The target was an HTH tetR-type domain-containing protein from unclassified Acidobacteriota.

Target sequence: MEAALEATRTALVHHDDSVPGRLMTSAIALFARKGYAATTVREIVEAAGVTKPVLYYHFGSKEGIFLAMMGEALREFEATATGALGTRGSAEERILRFFDSMFALMLEHLDVMRVLEAIYYGPPQGAPFFDFEVIHKRFIEILGRLIREGVESGEFRPGDPDDLTWAILGPFEVVRGMSFSHPEMDFGRDTLARLLKVVFEGLRAAHEKELVQ

Starting minibinder sequence: DEFKKKKDLIKKVLSELSKEMPPEDRKKIEEFLKEIEKMDSDFELMLAASDYDGDILIVIMQVLKLVLNSPGELDFEEILKKAKERLKKILKR

Computed backbone of the complex, before any changes:
């Protein structure tokens, strides 16, 4: 755990010294700090220590570097989700690992998350189109699959899969929101795990009593 | 089957656009077109596109946007015209 956290922290500070890496890091930081619309190509290249033609060669434009940022986020989401799905265990264990992995990914890329929140939940910034709904659909698909498996196996009590999905999603959204709005309160992966266990205890309790009767 | 029709249109439009690109970029478009042959969802197309960068990423993403978000009957010449117009505006620096 500590070694992995230090590697993550080091990667965020100096994770890629290549020219495209420095450009991406600079763009993400500027987009997060002052917004997409207010950030210029000149500011990005100056922060990265290169020239405008270098940015145009690697990314094509400010729009291109934003799309590359979103593409990297998409790739990391899928890799993390696939890794969590490939594990074995009960539906509850797999859902816990899935959410823990997603929360860890979010913490690893806080600046990217700030850009995403500003663009998709705030006022228009003129950012290029990236269909964020495909990520949401994939996330819900994965969670819904795990929930249906738990219901079909008898691990979870019967219920509307959509209601069960929202009940399990709630703690994740609360902890995510609190992490951003109240960083001083140390809301993190442990809090998420505890809240999810409360929900799962509710899902299992009636099942155990029925079996004893 | 509507996804297959959209995918075929994406391939046709990207192939035509690639003719105006440098040979090395044209080869990258051809690689993308081959890679997506077995793909069956918008998510997979977006994920495959995300492995590219620069002008290639911009070209691929604009065509995906125009075709995948089109609600009605798809016209190759109309989509190609819109793609060329958007790319000219985007690539002006």
């Amino acid at each position: 755990m500590e070694a992995a956290l230090e590697a993550t922290r080091t990667a965020l500070v100096h994770h890629d010294d290549s020219v495209p890496g420095r450009l991406m890091t600079s763009a993400i930081a500027l987009f997060a700090r002052k917004g997409y619309a207010a950030t210029t190509v000149r500011e990005i290249v100056e922060a990265a220590g290169v020239t405008k033609p270098v940015l145009y060669y690697h990314f094509g434009s400010k729009e291109g570097i934003f799309l590359a940022m979103m593409g990297e986020a998409l790739r990391e989401f899928e890799a993390t989700a696939t890794g969590a799905l490939g594990t074995r265990g009960s539906a509850e264990e797999r859902i816990l690992r899935f959410f823990d992995s997603m929360f860890a990914l979010m913490l690893e890329h806080l600046d990217v998350m700030r850009v995403l929140e500003a663009i998709y939940y705030g006022p228009p910034q003129g950012a290029p189109f990236f269909d964020f709904e495909v990520i949401h659909k994939r996330f819900i698909e994965i969670l819904g699959r795990l929930i249906r498996e738990g219901v079909e196996s008898g691990e979870f009590r019967p219920g509307d899969p959509d209601d069960l999905t929202w009940a399990i999603l709630g703690p994740f959204e609360v902890v995510r929101g609190m992490s951003f709005s109240h960083p001083e309160m140390d809301f993190g992966r442990d809090t998420l795990a505890r809240l999810l266990k409360v929900v799962f205890e509710g899902l299992r309790a009636a099942h155990e009593k029925e079996l004893v009767q | 089957d509507e996804f297959k029709k959209k995918k075929d249109l994406i391939k046709k439009v990207l192939s035509e656009l690639s003719k105006e690109m440098p040979p090395e970029d044209r080869k990258k478009i051809e690689e993308f077109l081959k890679e997506i042959e077995k793909m069956d969802s918008d998510f997979e197309l977006m994920l495959a596109a995300s492995d590219y960068d620069g002008d290639i990423l911009i070209v691929i993403m604009q065509v995906l946007k125009l075709v995948l978000n089109s609600p009605g009957e798809l016209d190759f010449e109309e989509i190609l015209k819109k793609a060329k117009e958007r790319l000219k505006k985007i690539l002006k620096r």

Every structure and binding outcome described here was predicted by computation, not measured.

Let's begin with a design that combined L57Y and R93P. In the starting binder, our template, Leu57 rested against the target's Leu67 and Ala68, while the terminal Arg93 touched the target's Tyr56 and hydrogen-bonded to the backbone of Gly60. The pair ranked worse and could not be placed reliably on the target. Tyrosine may have been too bulky, or the arginine's hydrogen bond may have been missed; we cannot separate the two.

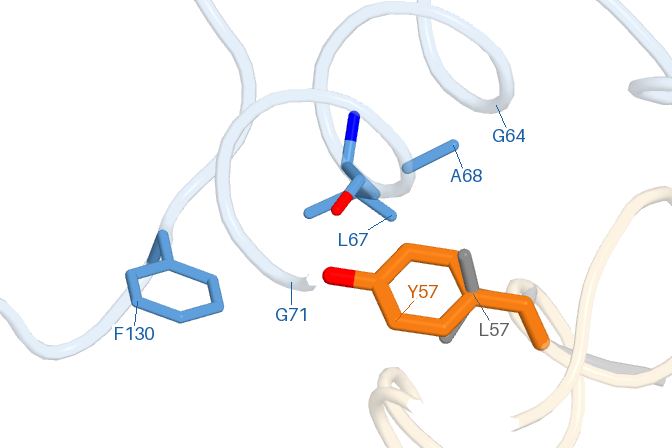
L57Y overlaid on the template's pose near target Leu67 and Ala68, with the old side chain gray, the new one orange and target residues blue. The close-ups each come from a single predicted structure, whose polar contacts are dashed; some don't hold up in repeat predictions, and the text doesn't count them.

Next came L68K, in the binder's fourth helix, where the leucine had no lasting contact with the target. This design ranked far better and became the template. Lys68 lay against the target's Phe129 and formed a salt bridge with Asp131. Lysine probably suited this loop because its hydrocarbon stem could cover the ring while its charged tip reached the acid.

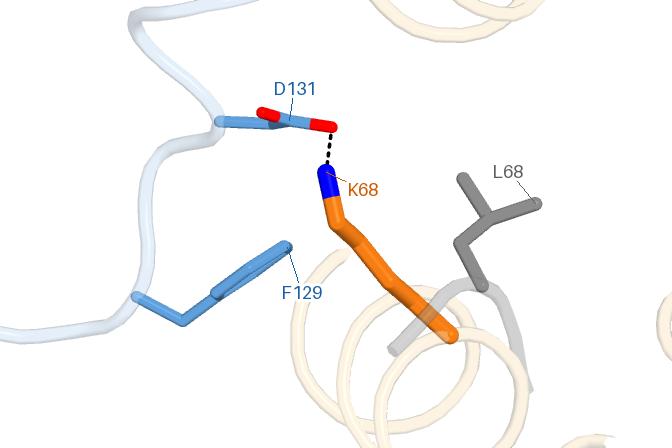
L68K beside target Phe129 and Asp131, with the earlier binder overlaid on the new pose.

What about two tryptophans, G54W and K65W? The binder's Gly54, in a loop, only grazed the target's Phe59, and its Lys65 leaned on Phe129. The result ranked worse, so the template stood. Trp54 reached the target's His58, Phe59 and Gly60, hydrogen-bonding to the His58 backbone, and Trp65 stayed on Phe129. But the binder's Ser50 lost a hydrogen bond to the target's Arg75, so the added bulk may have disturbed the fit elsewhere.

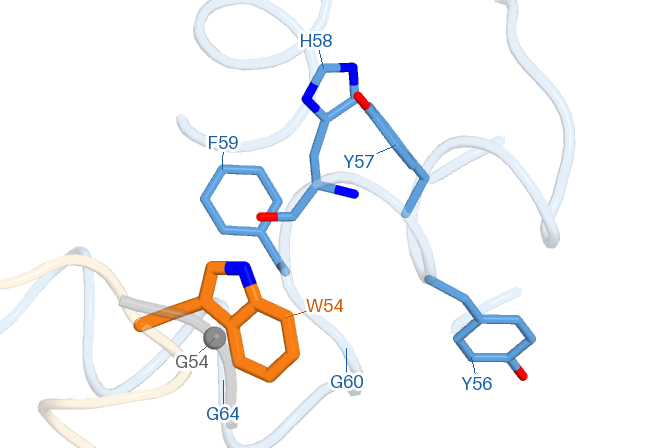
G54W with target His58, Phe59 and Gly60.

We turn to the binder's third helix and F43D. Phe43 nestled among the target's Leu74, Phe77, Glu78, Val134, Ile135 and Arg138. With aspartate there, the design ranked far worse, and no dependable binding arrangement emerged. The likely reason was that a short, charged side chain left a largely hydrophobic pocket unfilled, while bringing a negative charge near Glu78.

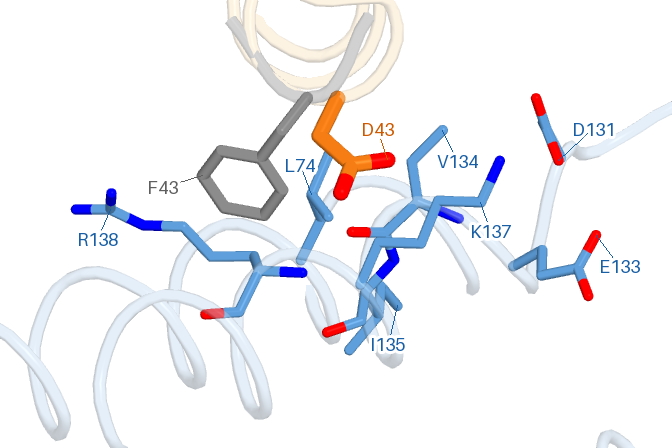
F43D overlaid on the template's pose, among target Leu74, Val134, Ile135 and Arg138.

K65L changed only the binder lysine that leaned on the target's Phe129. It ranked worse. Leucine still touched that ring, although the binder's Met61 no longer did, and small contacts were gained elsewhere. These changes did not clearly explain the outcome, but making this position more hydrophobic had brought no reward.

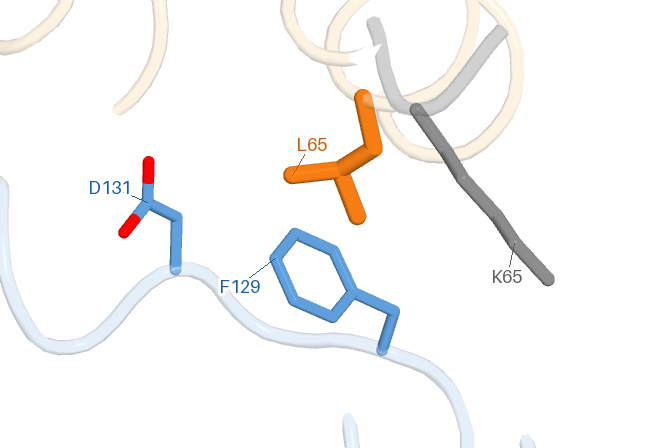
K65L next to target Phe129 and Asp131.

Back in the third helix, D51Y replaced an aspartate that made only glancing contact with the target's Arg75. The design ranked better, and we carry it forward as the template. Tyr51 now lay against Arg75. You might have expected an acid to be the natural partner for arginine, but an aromatic ring offers a broad face to its long side chain, and that probably mattered more here.

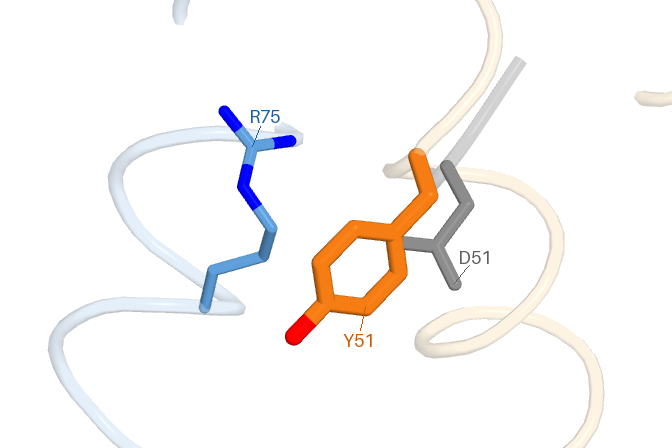
D51Y alongside target Arg75.

Then F43H was paired with L64Y. The binder's Phe43 occupied the pocket around the target's Leu74, Phe77 and Ile135, while its Leu64 just brushed Phe129. The ranking stayed about the same, and so did the template. His43 withdrew from the hydrophobic residues but touched the target's Arg138 and hydrogen-bonded to Glu78. Tyr64 met Phe129 and hydrogen-bonded to Asp131. Elsewhere the binder lost a salt bridge to the target's Glu63, and its Asp42 came close to the like-charged Asp131. Gains and losses may simply have cancelled.

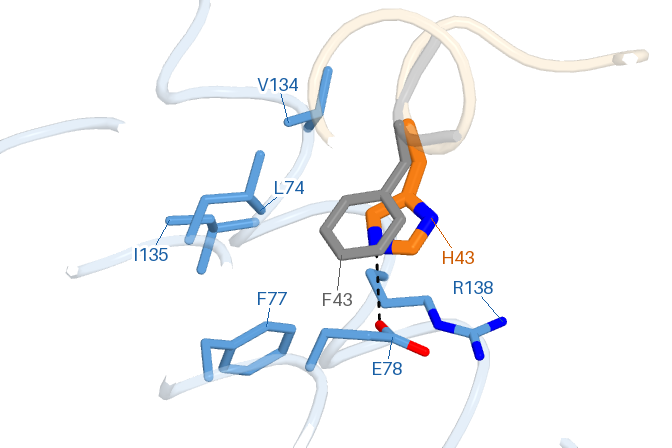
F43H with target Leu74, Phe77, Glu78 and Arg138.

Now consider I58V with M61Q, both in the fourth helix. The binder's Ile58 sat on the target's Gly64, and its Met61 spanned Leu67, Phe129 and Phe130. Together the replacements ranked better, giving us a new template. Val58 touched the target's Glu63 instead, and Gln61 kept only Leu67. The contacts offered no clear explanation. Perhaps a smaller or more polar side chain let the helix settle more comfortably, but neither replacement was tested alone.

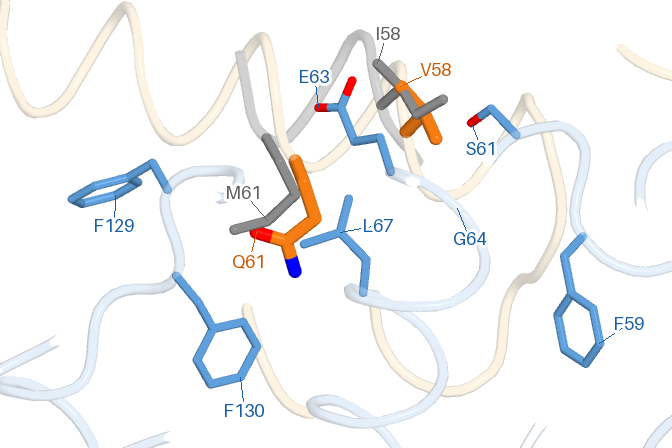
I58V and M61Q near target Glu63, Gly64, Leu67, Phe129 and Phe130.

K81E reversed a charge in the binder's fifth helix, at a lysine with no consistent partner on the target. The design ranked about level with the template and was not kept. Glutamate found no partner either, which suggests that this position lay too far from the interface for its charge to matter.

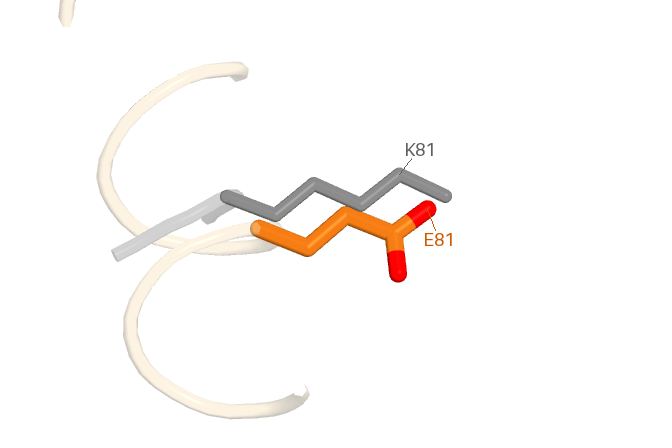
K81E, with no target residue close enough to be drawn.

The following design carried S50R. The binder's Ser50 sat against the target's Gly71, and its backbone hydrogen-bonded to Arg75. This one ranked far worse, leaving the predicted placement uncertain. A glycine in a helix lets a neighboring helix come very close, so there was probably little room for arginine, whose positive charge would also have been near Arg75.

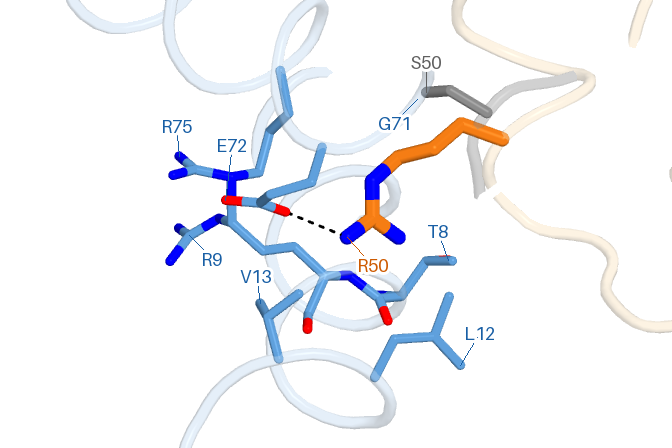
S50R with target Gly71, Glu72 and Arg75.

The same serine, on the target's Gly71 and Arg75, was changed again in S50T, this time with G54D. The binder's Gly54 lightly skimmed the target's His58, Phe59 and Gly60. The combination ranked far worse. Thr50 kept the serine's contacts and added a hydrogen bond to Arg75, but Asp54 had no stable partner, and the binder shifted, taking its Leu57 off the target's Leu67 and Ala68. Either threonine's extra methyl group or the loss of a flexible glycine could have been responsible.

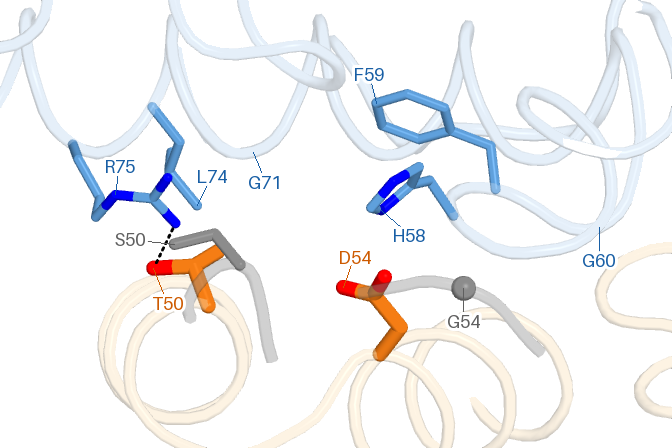
S50T and G54D near target His58, Phe59, Gly60, Gly71 and Arg75.

Y51F removed just the hydroxyl from the binder tyrosine lying on the target's Arg75. It ranked much the same, and the tyrosine stayed. Phe51 held on to Arg75 and also touched the target's Ala4, while the binder's Leu47 reached the target's Met1 and Leu5. The ring, then, appeared to be what counted at this position.

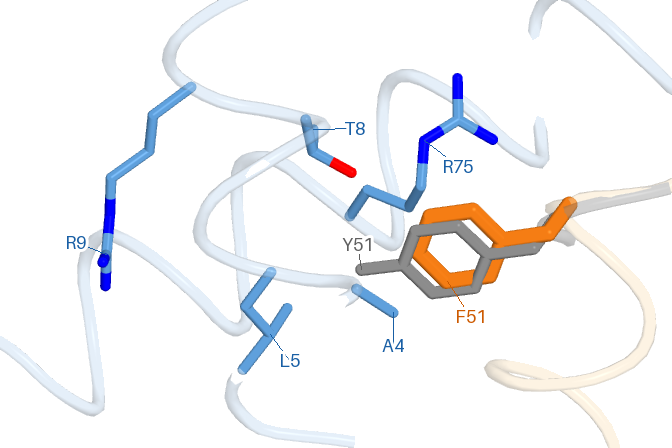
Y51F with target Arg75, Ala4 and Leu5.

Another design joined F43D with M46P. The binder's Phe43 filled its pocket between the target's Leu74 and Val134, and its Met46 lay across Phe130, Asp131 and Val134. Against the template, it ranked far worse. Asp43 left the pocket for a salt bridge with the target's Lys137, and Pro46 lost Phe130. Aspartate alone had already been costly, and proline, which lacks the backbone hydrogen a helix needs, may have added strain.

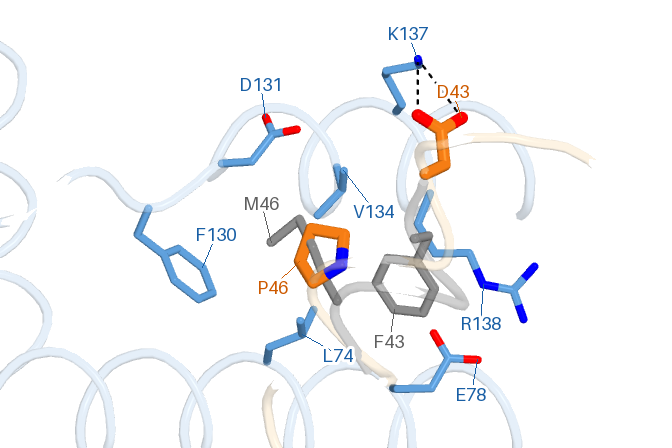
F43D and M46P among target Leu74, Phe130, Val134 and Lys137.

M46L was tried together with Q62N. Again the binder's Met46 started on the target's Phe130, Asp131 and Val134, whereas its Gln62 had no regular contact. This design ranked better and took over as the template. Leu46 kept Phe130 and Val134 and traded Asp131 for Leu74, making its surroundings more hydrophobic. Asn62 remained without a partner. Leucine's fit was the more plausible cause, though the pairing left that unproven.

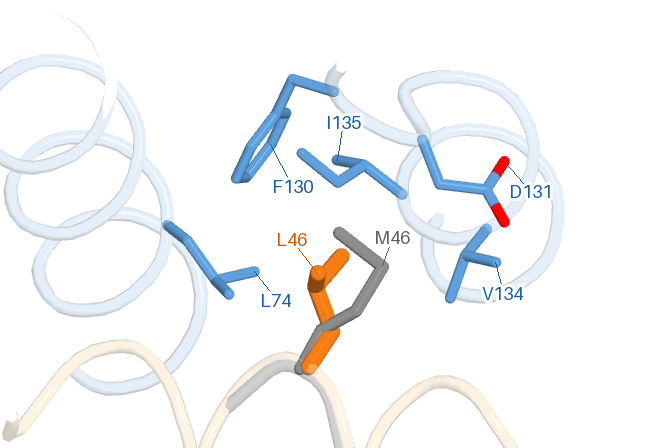
M46L with target Leu74, Phe130 and Val134.

L46F put a ring in place of that binder leucine, between the target's Leu74, Phe130 and Val134. The design ranked worse. Phe46 touched Asp131 and Val134 but lost Leu74 and Phe130. The binder's Asn62 gained a hydrogen bond to the target's Glu63, while its Lys68 lost a salt bridge to Glu133. The rigid ring seemed too large to sit where leucine had.

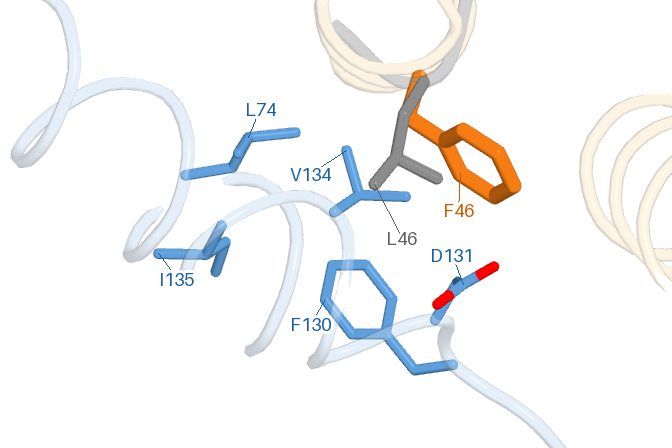
L46F with target Leu74, Phe130, Asp131 and Val134.

The best design overall therefore carried M46L, D51Y, I58V, M61Q, Q62N and L68K. It ranked far better than the starting binder, with a confidently predicted interface.

Final sequence: DEFKKKKDLIKKVLSELSKEMPPEDRKKIEEFLKEIEKMDSDFELLLAASYYDGDILVVIQNVLKLVKNSPGELDFEEILKKAKERLKKILKR

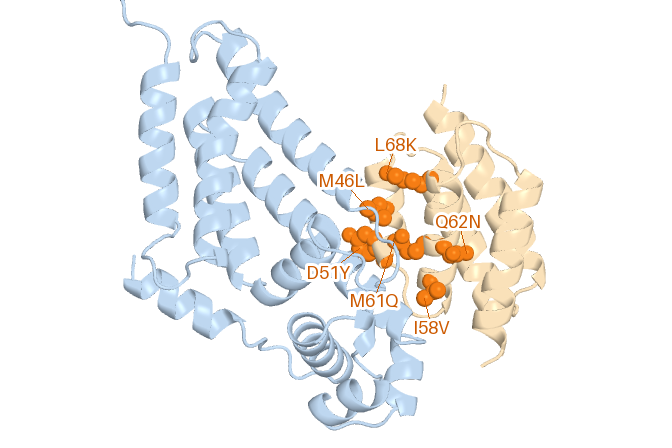
The final complex, with the target pale blue, the binder pale orange and the changed side chains as orange spheres.

So what did this target want? The predictions favored a hydrophobic center on the binder's third helix: phenylalanine at 43 in the pocket of the target's Leu74, Phe77 and Val134, with leucines at 46 and 47 beside it. Histidine at 43 was tolerated, though tested only alongside Tyr64. They also favored a small serine at 50, facing the target's Gly71, and an aromatic ring at 51, against Arg75.

On the fourth helix, the clearest gain was lysine at 68, touching the target's Phe129 and pairing with Asp131 and Glu133. Lys65 covered Phe129 too, and Leu57 sat on the target's Leu67 and Ala68. Val58 and Gln61 were favored as a pair, and the binder's Arg86 added a salt bridge to the target's Glu63.

The predictions argued against aspartate at binder position 43, phenylalanine at 46, arginine at 50 and leucine at 65. Proline at 46, tyrosine at 57 and the replacements of Gly54 also warranted caution, although each was tried only with another change. Throughout, side chains matched to the local space and charge tended to fare better than those that simply added bulk.